# Interface replacements in a minibinder against a DUF4019 protein

The binder covers a surface of the target, a DUF4019 domain-containing protein from Alphaproteobacteria, where an exposed strand edge runs beside a helical stretch. The first strand of the 81-residue minibinder pairs with that edge, while its neighbouring strands and its helix meet the helical stretch. All structures and binding effects described here are computed and await confirmation by experiment.

Target sequence: MQRRRVLGLLAGFGLAACSMPDMAGDAERATEAQALYAYLVEGRDDALLARMSSINAPEAVRAQLPMIRTIAPAGPPPEPKPLGWRSDAGTNGQRYTLAQEYEYPDRFVRTDTTFLKEGAVWKVESFNVNARIKPAGAPEAAAPAAPV

Starting binder sequence: ERYNPFSASIEFLSEDGNEIEATLFSDEVEVDEDGNTLYGLILYYEDKNGEEREVDLPPFFFPSQSDLDELLALVREIINQ

Co-folded model of the target and the binder:
């Protein structure tokens, strides 16, 4: 069965052309997205599930966590770099999407988190993880200094 | 009825870090009769002749990061053929 890829269109909002771009966006959403990644890495599945939007079936989310967790290296995550954000409002709800990048010795891990507003609370509608694996041929210490 | 709201992909960087040599997707999530989630893995890369290749890998259940490391090593072997 063929599966369609849904492109996350960051629509070309040509509004911020020559100004200082704000990559971080809403600080509370950025903190929550960072916490969500930490819950994943730490195996705190109940804490992660508590943040999910009601449109997500809990058992379906839980079933995905082992695969996604293995892509993210174990241990405390480093401080992420913000990569941008997008806010959408329409008749089908208010959404806020942001991207963060975690650098590890052997890979970059990018997260894309979409929040959906449910009443007064922002809940996670989607959470996508991408790993960019650094080349295996990165120089091992081919030390120019002879061992002493 | 809905696309999978949780997904993962893996990209392999070139030696200079500026290009993506290969992409591994997890696609077609299924649940077997025992309740285990199986992931279809599809590898896309460009071979030495500049031709795009698509390789279906066996369905995988991710029990550990060491199993992921073996998968990554296998992918590197495939793309260097």
């Amino acid at each position: 069965m063929q599966r369609r890829r849904v492109l996350g269109l960051l629509a070309g909002f040509g509004l911020a052309a020559c100004s200082m771009p704000d990559m971080a966006g809403d600080a509370e959403r950025a903190t929550e997205a960072q916490a969500l990644y930490a819950y994943l890495v730490e195996g705190r599945d109940d804490a992660l599930l508590a943040r999910m939007s009601s449109i997500n079936a809990p058992e379906a989310v839980r079933a995905q966590l082992p695969m996604i967790r293995t892509i993210a290296p174990a241990g405390p995550p480093p401080e992420p770099k913000p990569l941008g954000w997008r806010s959408d409002a329409g008749t089908n709800g208010q959404r806020y999407t942001l991207a963060q990048e975690y650098e590890y010795p052997d890979r970059f891990v990018r997260t894309d988190t979409t929040f959906l507003k449910e009443g007064a609370v922002w809940k996670v509608e989607s959470f996508n993880v991408n790993a960019r694996i650094k080349p295996a041929g990165a120089p091992e210490a081919a030390a120019p200094a002879a061992p002493v | 009825e809905r696309y999978n709201p949780f997904s993962a992909s893996i990209e392999f960087l070139s030696e200079d870090g500026n290009e993506i040599e290969a992409t591994l997707f997890s696609d077609e999530v299924e649940v077997d009769e025992d309740g285990n989630t199986l992931y279809g893995l599809i590898l896309y890369y460009e071979d030495k002749n500049g031709e795009e290749r698509e390789v279906d890998l066996p369905p995988f259940f991710f029990p550990s990061q060491s199993d992921l490391d073996e998968l990554l090593a296998l992918v590197r072997e495939i793309i260097n053929q």

Replacements always refer to the binder. Each mutant is built on and compared with the baseline, the best design up to that point.

## 1. S26->L + Q65->I + R76->W

The mutant S26->L + Q65->I + R76->W scores below the starting design. L26 adds contact with target I71, and I65 only grazes target T70. In the binder helix, W76 gives up the arginine's hydrogen bond to the target K134 backbone and its contact with A136, a plausible cost that is not tested separately.

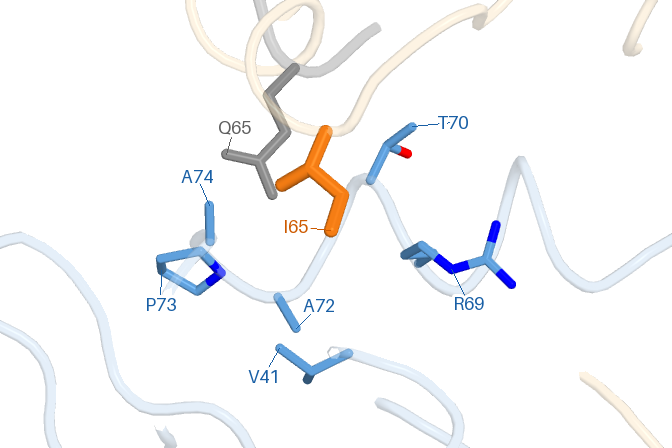
Q65->I near target R69, T70, A72 and P73, with the old side chain gray, the new one orange and target residues blue. Throughout, dashed lines are the polar contacts of just the one model drawn; some don't hold up in repeat predictions, and the text doesn't count them.

## 2. P5->Q + S9->L + Q65->W

Predicted affinity is lower with P5->Q + S9->L + Q65->W. Backbone pairing survives, but L9 in the first strand merely rests against target N130, to which serine forms a hydrogen bond. Q5 trades target N56 for E125, and W65 leans on target T70. The new packing may not repay the lost polar bond and proline's rigidity.

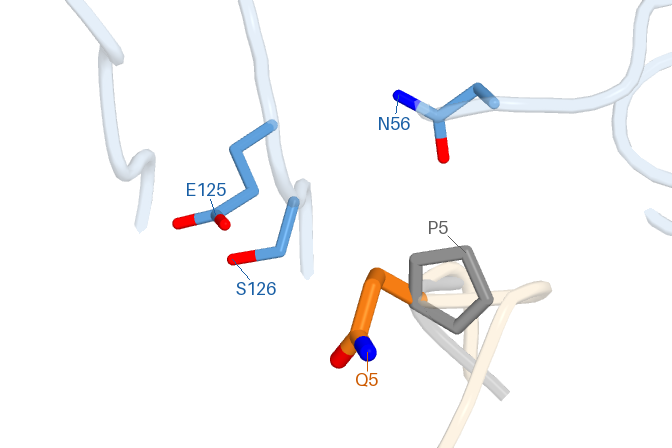
P5->Q beside target N56, E125 and S126.

## 3. P5->I + F6->Y + Q65->E

The combination P5->I + F6->Y + Q65->E is predicted to diminish binding. I5 reaches more of the target, including M52 and V61, while Y6 exchanges target M52 for L65. Tyrosine brings a hydroxyl into a hydrophobic pocket, and E65, which only brushes target A74, cannot donate hydrogen bonds to nearby backbone carbonyls. Either could be unfavorable.

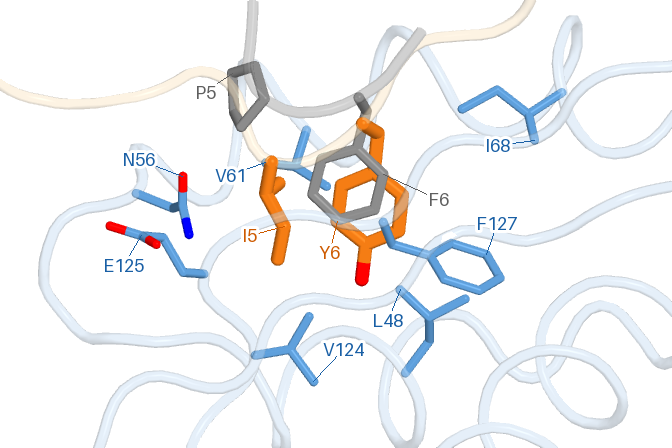
F6->Y and P5->I among target L48, N56, V61, I68 and F127.

## 4. F12->L + E15->D + D27->A

With F12->L + E15->D + D27->A, predicted affinity is about unchanged, and the baseline stays. L12 lacks the phenylalanine's contact with target I133, and neither D15 nor A27 engages the target. The binder shifts, bringing its A8 against target I71 and its L24 against target M67, which may offset losses at the end of the paired strand.

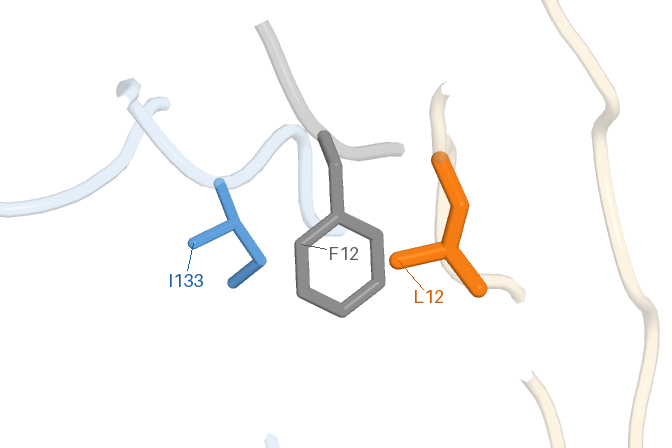
F12->L with target I133.

## 5. S26->L

On its own, S26->L is predicted to boost binding, and it enters the baseline. In the second strand, serine lies against target M67, whereas leucine only skims target I71, so the contacts do not explain the gain. A nonpolar side chain may simply suit these hydrophobic surroundings. The loss in mutant 1 now points to its other replacements.

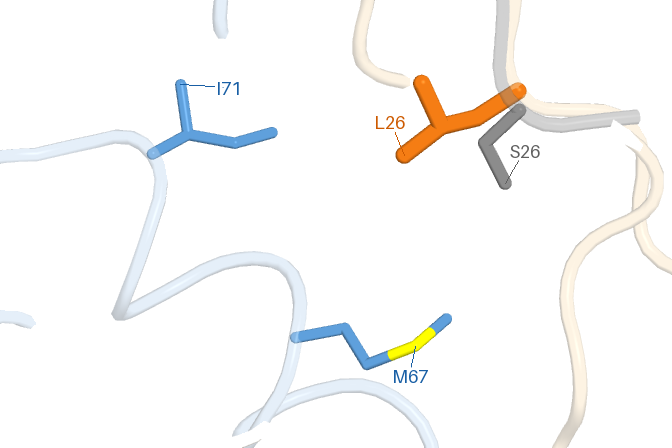
S26->L near target M67 and I71.

## 6. P5->F + I10->F

P5->F + I10->F scores below the new baseline. Both rings widen their contacts, F5 to target M52 and V124 through F127, and F10 to target A131. However, binder S9 loses its backbone hydrogen bond with target V129, and binder F6 leaves target M52. The added bulk appears to disturb the strand pairing.

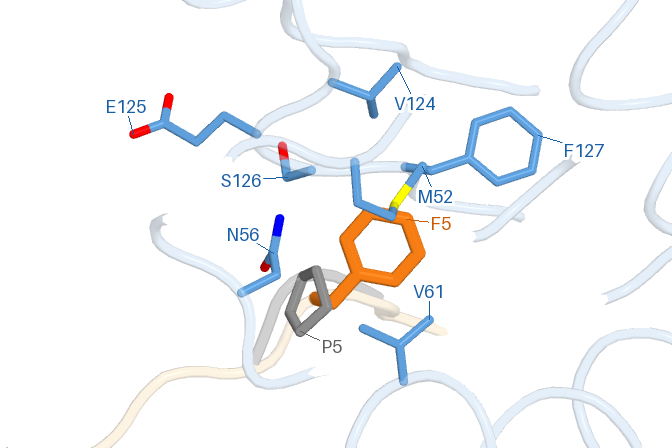
P5->F with target M52, N56, V61 and V124 through F127.

## 7. N4->H + S7->V

The pair N4->H + S7->V lowers predicted affinity. H4 loses the asparagine's hydrogen bond to target Q64. V7 cannot reproduce the serine's side-chain bond to target N128, although its backbone bonds there, and it no longer pairs with target F127. A small hydroxyl seems better matched to this polar face of the target strand.

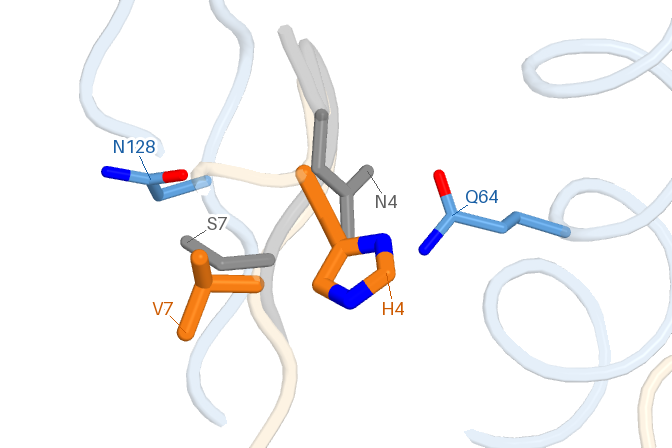
S7->V and N4->H with target N128 and Q64.

## 8. R2->Y + N4->Y + L68->F

The mutant R2->Y + N4->Y + L68->F scores about level with the baseline and is not kept. In the helix, F68 extends leucine's contact with target T70 to I71 and R107. Y2 finds no lasting partner, Y4 loses the bond to target Q64, and the binder shifts, unpairing its L13 from target I133. Gains and losses may cancel.

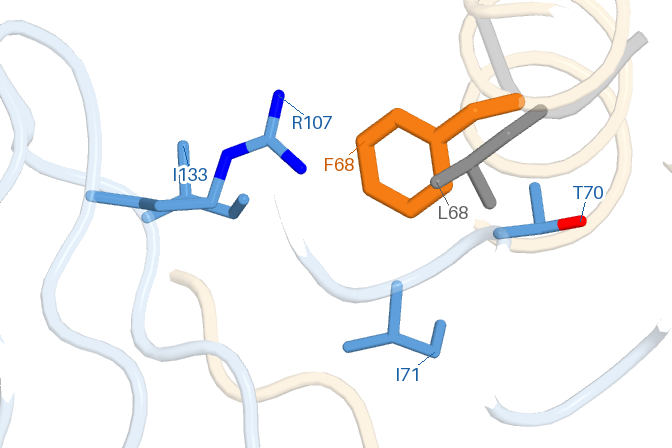
L68->F with target T70, I71, R107 and I133.

## 9. A8->M + E15->Y

Predicted affinity is far lower with A8->M + E15->Y. Where alanine makes only glancing contact, M8 presses on target M67, I68 and I71, and binder F6 and Q65 lose interactions with target L48 and T70, respectively. This suggests crowding. Y15 settles against target P135 but removes a loop charge, which could also contribute.

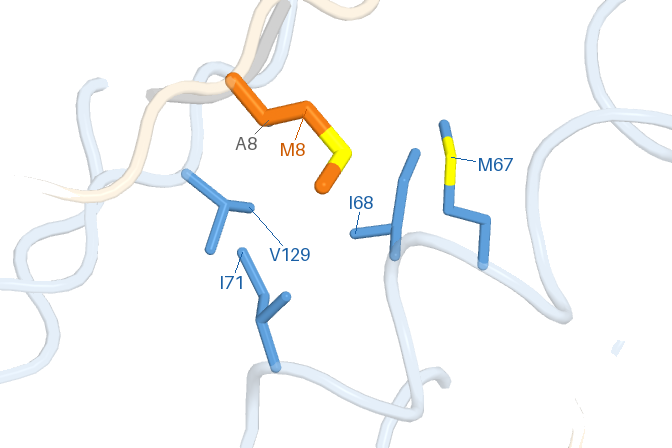
A8->M among target M67, I68, I71 and V129.

## 10. R2->Y + P63->S + L68->F

R2->Y + P63->S + L68->F scores above the baseline, and all three replacements are carried forward. F68 again reaches target I71 and R107, and binder F62 gains packing against target T70 and I71. Y2 and S63 hardly meet the target. Aromatic cover of the helical patch probably helps, although mutant 8 shows that F68 does not guarantee a gain.

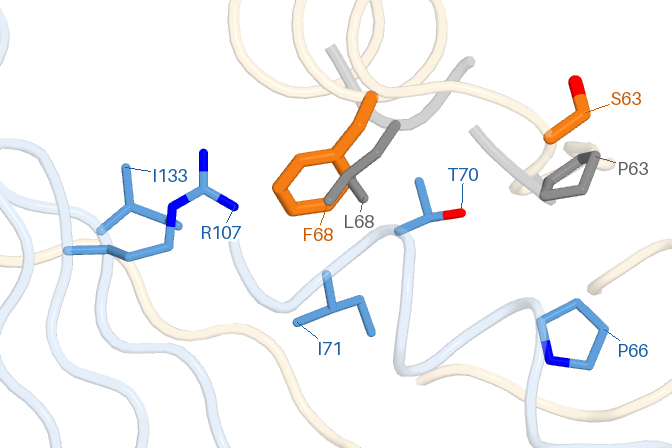
L68->F and P63->S near target P66, T70, I71 and R107.

## 11. F12->H + Y39->F

F12->H + Y39->F is predicted to diminish binding sharply. In the baseline, F12 lies on target I133 and Y39, in the third strand, on target M67. The mutant cannot be placed reliably on the target, so there are no new contacts to show which replacement is responsible.

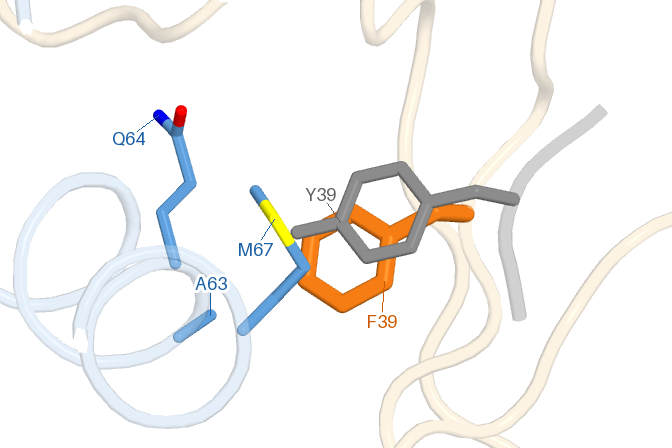
Y39->F with target A63, Q64 and M67.

## 12. D69->K

The charge reversal D69->K leaves predicted affinity essentially unchanged and is not adopted. Aspartate in the binder helix only grazes target R107, and lysine makes no persistent contact. Although the binder shifts, the result suggests that attraction between binder D69 and target R107 contributes little.

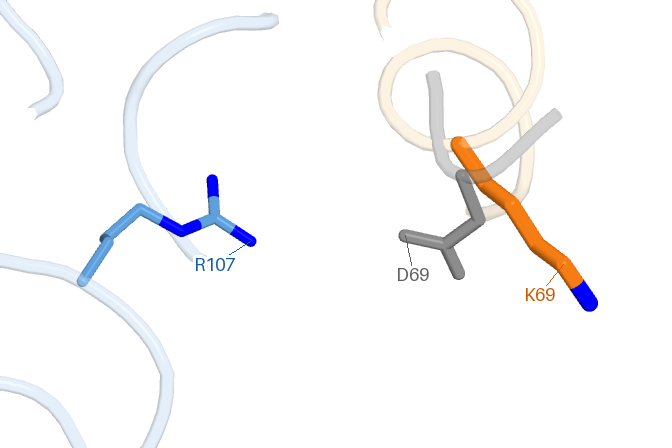
D69->K with target R107.

## 13. N4->Y + Y44->D

Predicted affinity is higher with N4->Y + Y44->D, which becomes the baseline. Y4 stays against target Q64 without the asparagine's hydrogen bond. The backbone of binder F6 now bonds to that glutamine, and binder S7 pairs with target F127, suggesting a better seated first strand. D44 has no stable target contact, but an indirect contribution remains possible.

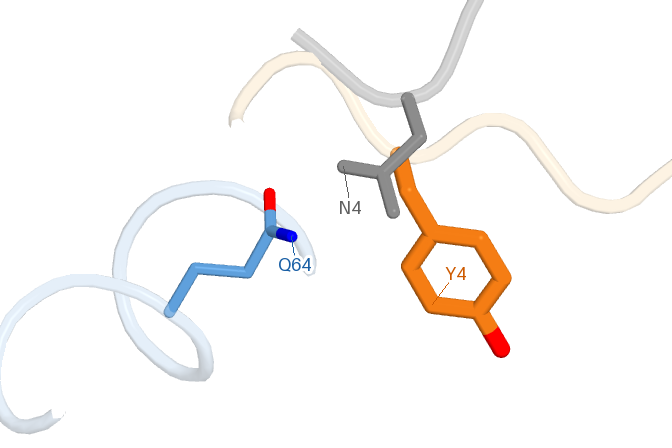
N4->Y beside target Q64.

## 14. F12->L + S63->P + Q65->S

The mutant F12->L + S63->P + Q65->S scores far below the baseline. There, Q65 forms hydrogen bonds with the backbone of target R69, T70 and A72, which serine seems too short to reach. L12 also largely withdraws from target I133, and P63 loses a faint contact with target T70. Because mutant 4 tolerates L12, the lost hydrogen bonds are a likelier cause, though reversing S63 may matter too.

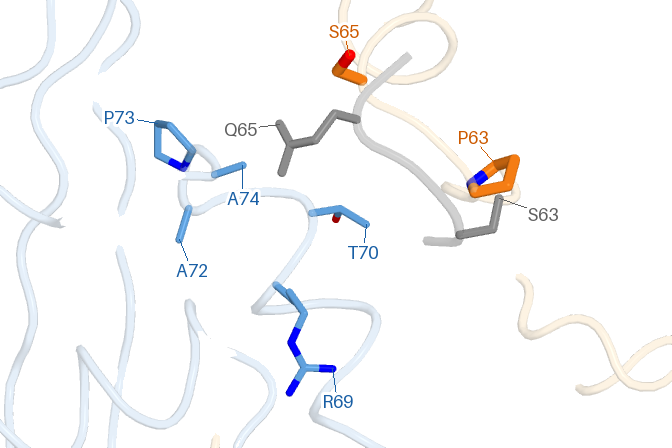
Q65->S and S63->P near target R69, T70 and A72.

## 15. F6->T + T37->I

Together, F6->T + T37->I are predicted to diminish binding. F6 fills a pocket lined by target L48, M52, V61, L65, I68 and F127, whereas the small, polar threonine offers only a hydrogen bond to target Q64. I37 gains firmer contact with target A63, apparently too little to compensate for the vacated pocket.

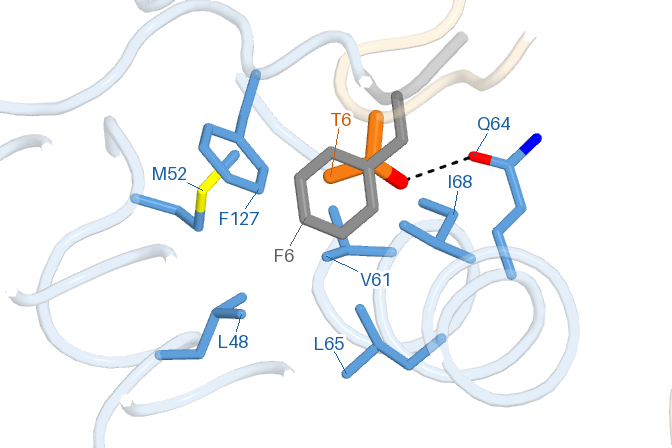
F6->T among target L48, M52, V61, Q64, L65, I68 and F127.

## 16. E15->V + Y39->F

With E15->V + Y39->F, predicted affinity is far lower. The contacts do not explain this: V15 still skims target P135, and F39 still lies on target M67. Both mutants containing F39 fall steeply, hinting at a role for the tyrosine hydroxyl. So do both that remove the acid at binder position 15, however, and neither replacement is tested alone.

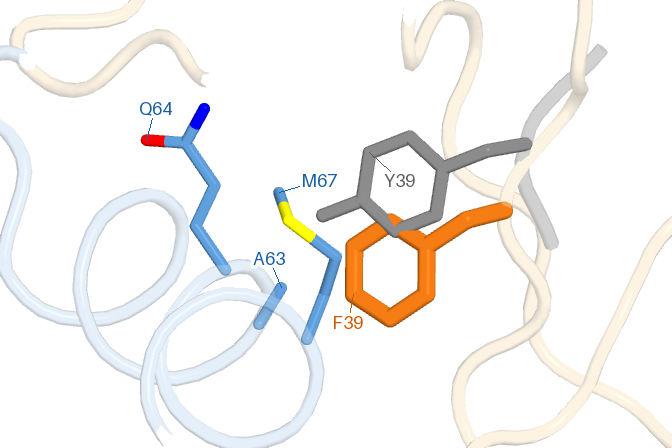
Y39->F near target A63, Q64 and M67.

## 17. E21->I + T37->I + Q65->K

E21->I + T37->I + Q65->K is predicted to boost binding, and the set is retained. K65 keeps hydrogen bonds to the backbone of target R69 and A72, loses the one to T70 and adds contact with A74. A long, positive donor plausibly suits the carbonyls at this helix end. I37 sits more closely on target A63 than threonine does, while I21 stays off the interface. Their separate contributions are unresolved.

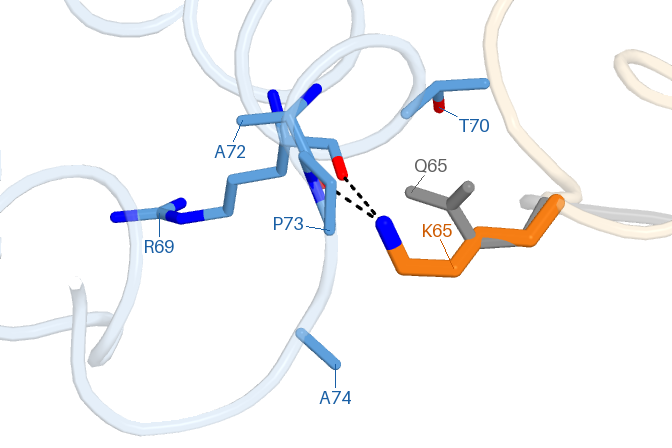
Q65->K with target R69, T70, A72, P73 and A74.

## The final design and what the target favors

Mutant 17 is the best design overall and scores far above the start. It carries R2->Y + N4->Y + E21->I + S26->L + T37->I + Y44->D + P63->S + Q65->K + L68->F.

Final binder sequence: EYYYPFSASIEFLSEDGNEIIATLFLDEVEVDEDGNILYGLILDYEDKNGEEREVDLPPFFFSSKSDFDELLALVREIINQ

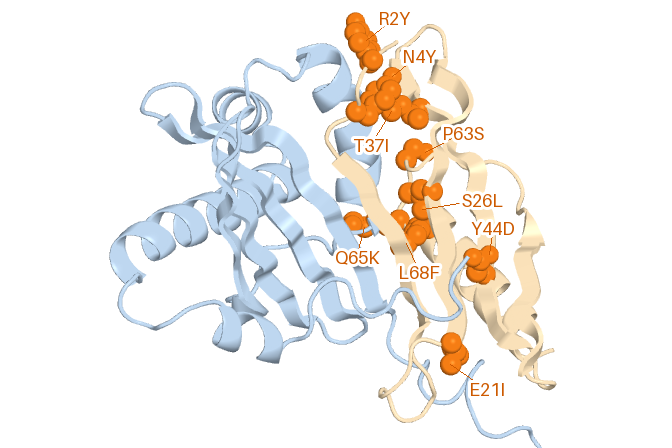
The final complex, with the target pale blue, the binder pale orange and side chains that differ from the start as orange spheres.

The predictions favor a binder whose residues 5 to 13 pair by backbone hydrogen bonds with the target strand from F127 to I133. Along this binder segment they favor proline at 5, phenylalanine at 6 to fill the hydrophobic pocket, a small residue at 8, and serines at 7 and 9 to bond with target N128 and N130. Binder I10, F12, L13 and L72 supply nonpolar cover around target I133.

Over the helical stretch, the favored side chains are hydrophobic or aromatic: binder L26 and Y39 on target M67, binder I37 on target A63, and binder F62 and F68 on target T70 and I71. Binder Y2 and Y4 extend this cover toward target A60. At the rim, long hydrogen-bond donors, binder K65 and R76, reach the target backbone.

The predictions argue against emptying the pocket at binder position 6 or adding polarity to it, enlarging positions 5, 8 or 10, making the strand serines hydrophobic, and removing the long donors. They also favor keeping binder Y39 and an acid at 15. Most of these preferences are inferred from combined replacements, and several mutants show that added contact can accompany lower predicted affinity.